Biochemist: A phenylalanine on one helix of the target sits where the nanobody's CDR1, CDR3 and N-terminus meet. The target is a STAS/SEC14 domain-containing protein from Hymenobacter.

Target sequence: MLINYLLDGDGSCCTLTFEEADGWLRATWRGHVDAPEAMRGAENYLAQAGAFHCPYLLNDNVALQGSWFDSVEWLERVWLPQALQRGLHYVAHVVQADTHTDILTLTFPEPLVGVLELQIFHQVAEAEEWLRSCQQRAALE

Starting nanobody: QLQLVESGGGLVQAGGSMRLSCAASRNISYFLVGWHRQAPGKQRELVAKIYKTSTDYADSVKGRFTISRDNTKNTVYLQMNSLKVEDTAVYYCAAWALFSPDAYWGQGTQVTVSS

Structure prediction before any mutation:
């Protein structure tokens, strides 16, 4: 099922899709997204995710430009508890390969174990493989 | 933008102690903050990380190093005790927030442990 969300005519957007063949929601970000646009996209997830009760999110930032530092506190304090309430449990976060980020710092924060599993990837294919492994683990539980 | 500035490095004798500071230009209480180090000719490695009250350490520094933070000063510390020559490296502070597309890095501070 396709759910499209277009932000601004300035070339920035966020789309939300349900990948029926794979069984996960996918957020795709493009262009220069600022904190208000990031918050609107995150709110759209909350509005749509309840209908799916989908624990899997692929958050694709490969085409994202810019920074949304100012939304970080809101995401953790306000958005995350609501996303968890809607069944979110696994997030594959895809970042641009050309970042100067050390991937080891970005791997999984221990305090989220048992609440949210989040992993960071430089390629969508790796993120998809990880989400499939999570689905296989969840099927055994 | 977030700026991170490391300080406290320098020369120290083996067996000694040193405390590094990572001062942030803005509130980082919602960030995963890590100390990494890079010795000459080696790859950068995670030394310690902190998220809220949860901490974790590389095996090579467990029991000798302690990461902590003071959110009122937007500062994260690395207390390094029982220093060894092999602890010699440039030490980097890094910060990352949940769902952020970017991590932020400091420029590094040199730690040199002499025998």

How should I read the results?

Structural biologist: Structures and binding outcomes alike are computer predictions, not measurements. Numbering is sequential along each chain. Mutated residues belong to the binder, and their partners to the target. Each variant is compared with the template, the best design so far.

Biochemist: What does R26Y/S100H do?

Structural biologist: Arg26 in CDR1 lies against Phe69 and forms a salt bridge with Asp70, while Ser100 in CDR3 hydrogen-bonds through its backbone to His93. Predicted affinity falls. The variant cannot be placed reliably, so the lost charge pair and added bulk are only possible causes.

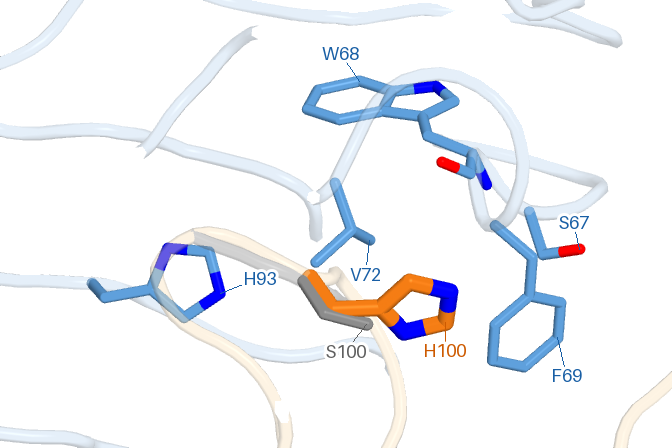
S100H, with the old side chain gray, the new one orange, and target residues including Trp68 and His93 blue. These views use one predicted model apiece and draw its polar contacts as dashes; the description keeps to bonds found in a majority of the models.

Biochemist: And W96L?

Structural biologist: Trp96 in CDR3 contacts Leu106, Leu118 and Ile120. The modelled interface improves, and this becomes the template. Leucine meets Leu104 and Ile120, and the binder's framework gains contacts with Ile103 and Leu106. A smaller hydrophobe may let the surfaces settle together.

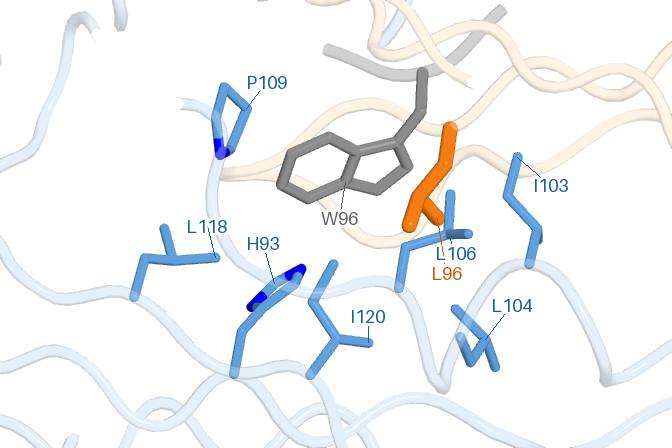
W96L with target Leu104, Leu106, Leu118 and Ile120.

Biochemist: What about Y30W/F99M/D102E?

Structural biologist: Tyr30 in CDR1 touches Glu73 and Glu76. In CDR3, Phe99 sits among leucines and Glu76, and Asp102 hydrogen-bonds to Ser67 and Trp68's backbone. The set is predicted to boost binding and is carried forward. Trp30 adds Arg77, Met99 keeps Leu75, Leu80 and Leu118, and Glu102 adds a bond to Phe69's backbone. Extra reach may help, though no mutation can be credited alone.

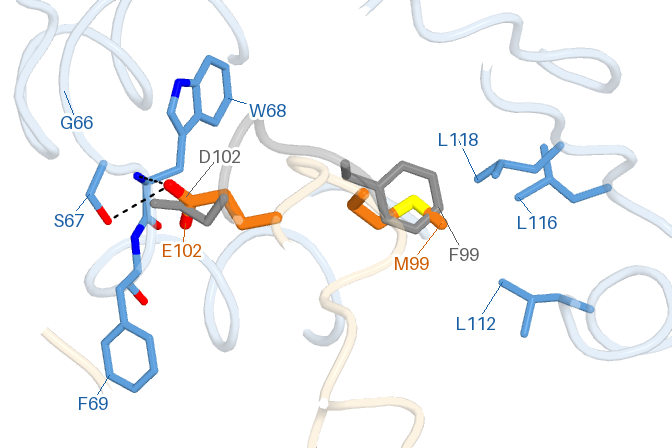
F99M/D102E with target Ser67, Trp68, Phe69 and Leu118.

Biochemist: How does W30K/A97I/E102W fare?

Structural biologist: Trp30 and Glu102 make the contacts just described, and Ala97 in CDR3 rests on Val72. The modelled interface deteriorates sharply, leaving no dependable binding geometry. Tryptophan cannot accept glutamate's hydrogen bonds, and isoleucine may crowd Val72, but the causes cannot be separated.

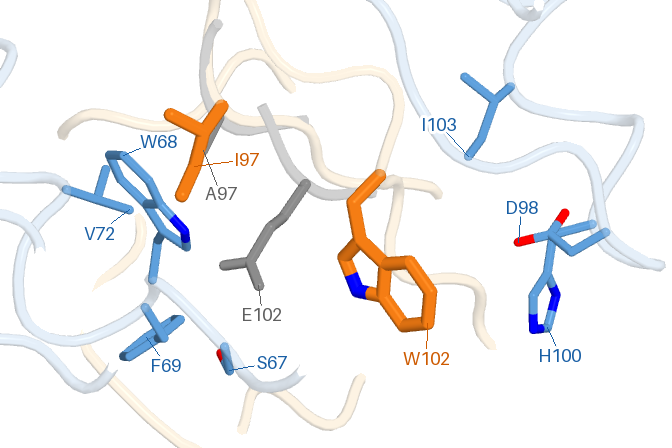
A97I/E102W laid onto the earlier design's pose, with target Ser67, Trp68, Phe69 and Val72.

Biochemist: What happens with F31L/S100W/P101S?

Structural biologist: Phe31 in CDR1 covers Phe69 and Val72. Ser100 now touches Trp68, and neighbouring Pro101 meets His93, Val95 and Ile120. The predicted effect is negative. Trp100 reaches Trp29, Ala38 and Leu75, but Leu31 loses Val72, Ser101 loses Val95, and the binder's Glu102 gives up hydrogen bonds. Those losses may outweigh the new packing.

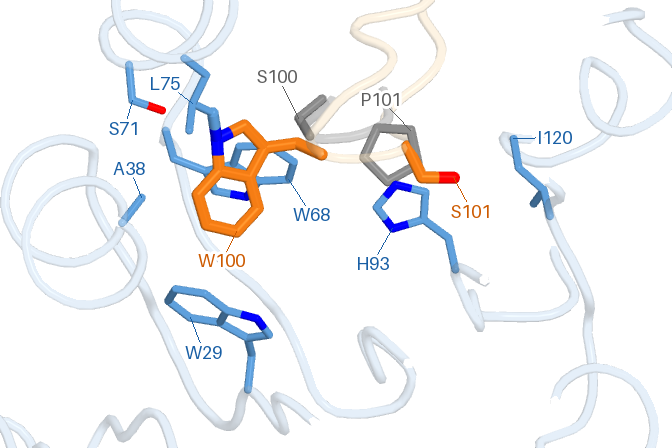
S100W/P101S with target Trp29, Ala38, Trp68 and His93.

Biochemist: And M99T?

Structural biologist: Met99 nestles among Leu75, Leu80 and Leu118. This mutation is predicted to weaken binding. Threonine keeps Leu75 and gains a backbone hydrogen bond to Glu76, but appears too short to reach the other leucines.

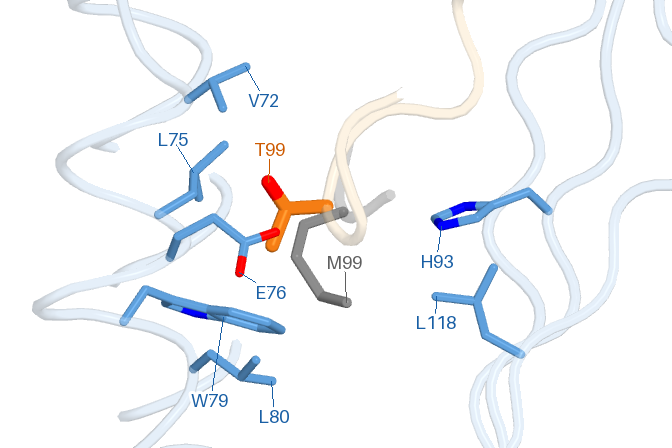
M99T with target Leu75, Glu76, Leu80 and Leu118.

Biochemist: What of K49I/S100L/P101L?

Structural biologist: Lys49 in CDR2 hydrogen-bonds to Phe108's backbone, Ser100 touches Trp68, and Pro101 lies on the target's strands. Predicted affinity falls. Ile49 trades the bond for contact with Leu106, Leu100 adds Trp29 and Ala38, and Leu101 keeps proline's partners. Losing that bond or proline's rigidity could be responsible.

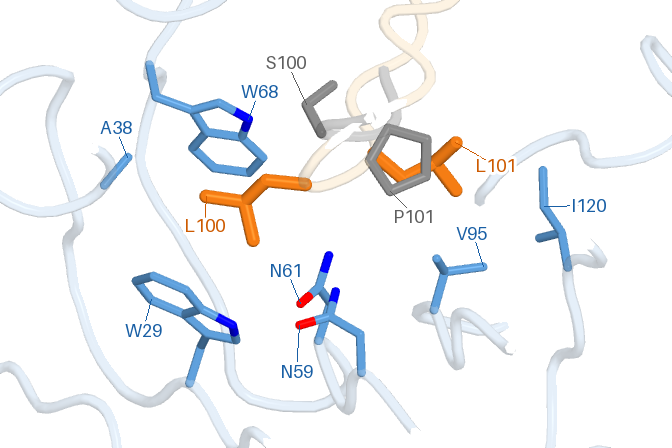
S100L/P101L with target Trp29, Ala38, Val95 and Ile120.

Biochemist: What does the reversion W30Y show?

Structural biologist: Trp30 lies along Glu73, Glu76 and Arg77. Predicted binding is essentially unchanged, and the template keeps tryptophan. Tyrosine touches the same residues, suggesting that either ring serves and that the earlier gain owed more to F99M, D102E or both.

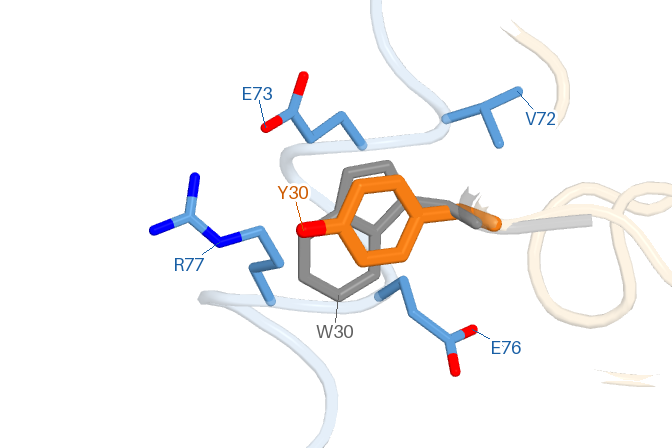
W30Y with target Glu73, Glu76 and Arg77.

Biochemist: And L96K/M99T?

Structural biologist: In this template Leu96 touches Leu106, and Met99 occupies the leucine cluster. The pair is predicted to diminish binding greatly, and no trustworthy complex emerges. M99T alone costs less, so a charge in hydrophobic surroundings probably adds to the damage.

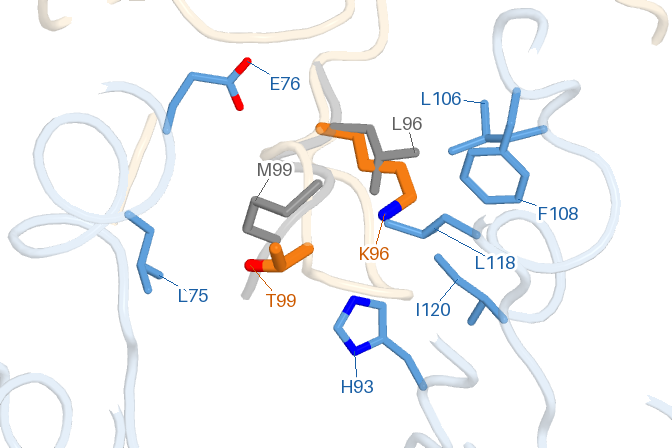
L96K/M99T laid onto the earlier design's pose, with target Leu75, Leu106 and Leu118.

Biochemist: How about R26W/K49H?

Structural biologist: Arg26 engages Phe69 and Asp70, and Lys49 bonds to Phe108's backbone. The modelled interface deteriorates. Trp26 finds no lasting partner, and His49 only grazes Leu112. Both polar links disappear, and either loss could matter.

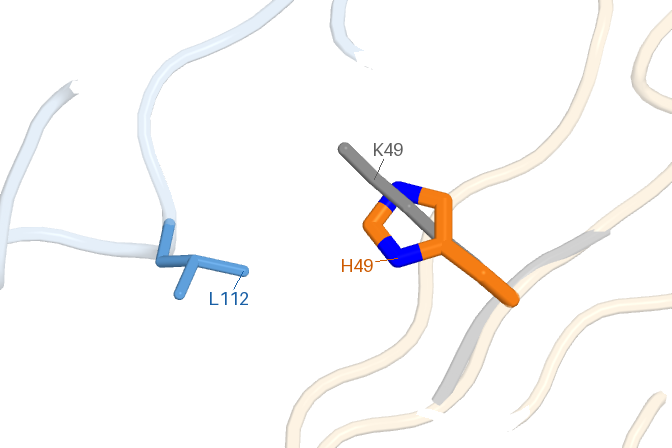
K49H near target Leu112, with the old binder laid onto the new pose.

Biochemist: What comes of K49F/A94V?

Structural biologist: Lys49 has its backbone partner, whereas Ala94, at the base of CDR3, has no consistent contact. Here the predicted effect is negative. Phe49 leans on Thr107 and Pro109, and Val94 reaches Ile103. That may not repay losing lysine's bond and a salt bridge between binder Arg44 and target Asp102.

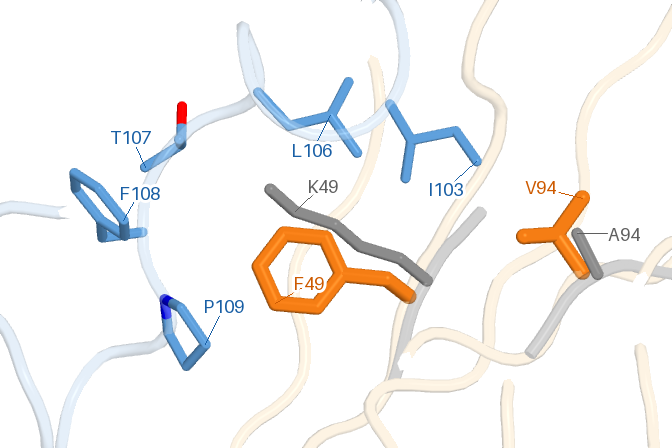
K49F/A94V with target Ile103, Thr107, Phe108 and Pro109.

Biochemist: And R26M/L96I?

Structural biologist: Arg26 contacts Phe69 and Asp70, and Leu96 contacts Leu106. Together the mutations are predicted to weaken binding. Met26 retains Phe69 without the salt bridge, and Ile96 shifts to Leu104. The missing charge or isoleucine's branching near the backbone may be the cost.

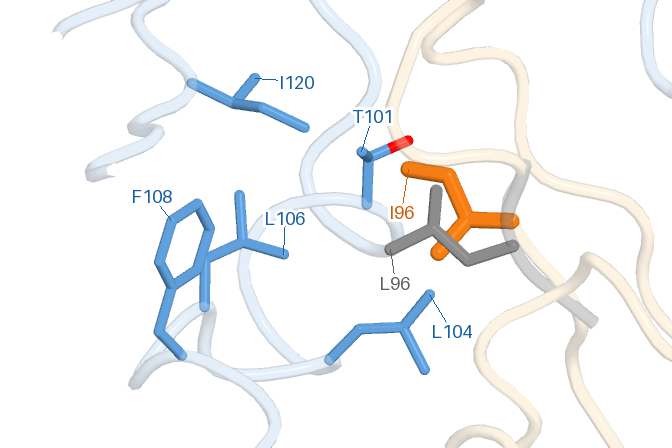
L96I with target Leu104, Leu106 and Ile120.

Biochemist: What does L96Y do?

Structural biologist: It replaces the same leucine beside Leu106, and predicted affinity falls. Tyrosine merely brushes Thr101 and Ile103, and the binder's Pro101 loses Ile120. Since leucine also outperforms tryptophan, large rings seem to fit this position less well.

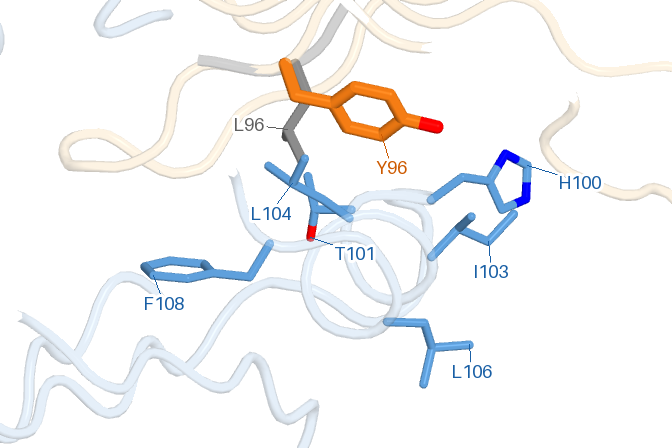
L96Y with target Thr101, Ile103 and Leu106.

Biochemist: What about K52R/S100T?

Structural biologist: Lys52 in CDR2 scarcely reaches Glu76, and Ser100 rests against Trp68. Predicted affinity rises, and both mutations join the template. Arg52 forms a salt bridge with Glu76 and hydrogen-bonds to its backbone. Thr100 keeps Trp68 and adds a backbone bond to Asn61. Either set of new polar contacts could explain the gain.

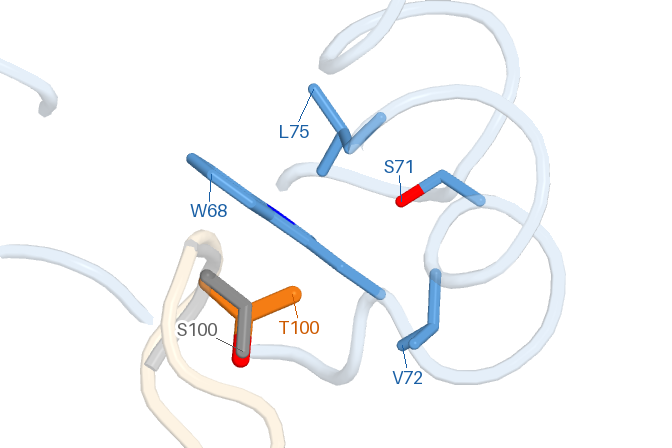
S100T with target Trp68, Ser71, Val72 and Leu75.

Biochemist: And W30Y/T100S/Y104T?

Structural biologist: Trp30 lies along Glu73, Glu76 and Arg77, Thr100 engages Asn61 and Trp68, and Tyr104 in CDR3 presses on Phe69. The modelled interface deteriorates severely. Tyr30 keeps its partners, but Ser100 and Thr104 make only glancing contact. The target's Phe69 also loses its packing with binder Arg26 and its bond to Glu102. Earlier templates tolerate Tyr30 and Ser100, so Y104T is the likeliest cause, though it is never isolated.

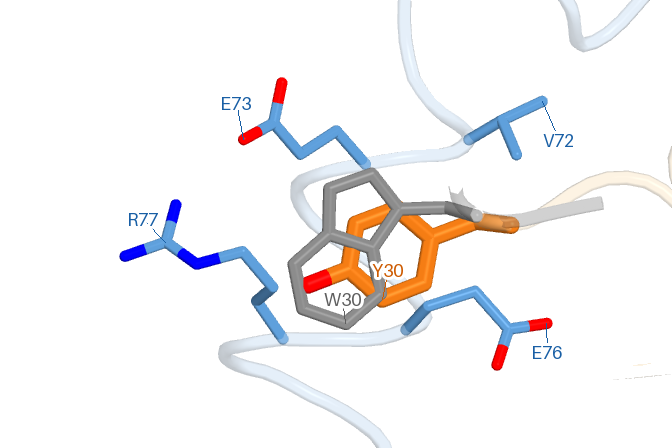
W30Y with target Val72, Glu73, Glu76 and Arg77.

Biochemist: Which design is best overall?

Structural biologist: The one carrying Y30W/K52R/W96L/F99M/S100T/D102E, whose predicted binding is far stronger than the starting nanobody's.

Its sequence: QLQLVESGGGLVQAGGSMRLSCAASRNISWFLVGWHRQAPGKQRELVAKIYRTSTDYADSVKGRFTISRDNTKNTVYLQMNSLKVEDTAVYYCAALALMTPEAYWGQGTQVTVSS

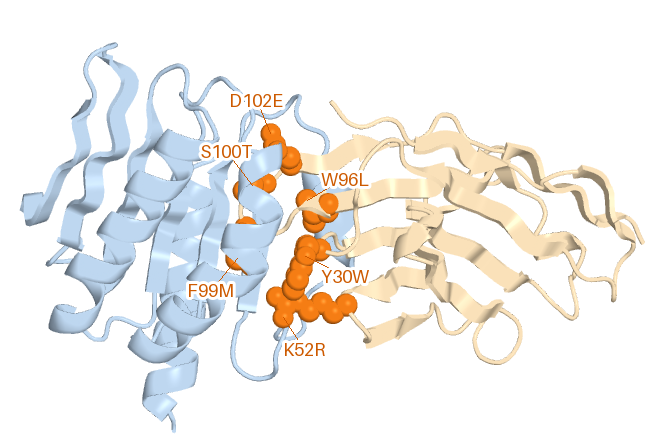
The whole final complex, with the target pale blue, the binder pale orange, and side chains that differ from the start as orange spheres.

Biochemist: So what does this target want from a binder?

Structural biologist: The predictions favor surrounding the target's Phe69 with binder Leu2, Arg26, Phe31 and Tyr104, while Glu102 hydrogen-bonds to Ser67 and the adjoining backbone. On the target's hydrophobic surface, they favor medium-sized nonpolar side chains in CDR3: leucine at 96, methionine at 99 and probably proline at 101. Along the acidic helix, they favor arginines at binder positions 26 and 52, paired with Asp70 and Glu76, and either tryptophan or tyrosine at 30. A small hydroxyl side chain at 100 and lysine at 49 also appear suitable.

Single mutations argue against large rings at 96 and threonine at 99. Combined mutations argue, less directly, against charge at 96, bulk at 100, and removing the carboxylate at 102 or the ring at 104. In these models, extra packing tends not to pay when it comes with the loss of existing hydrogen bonds.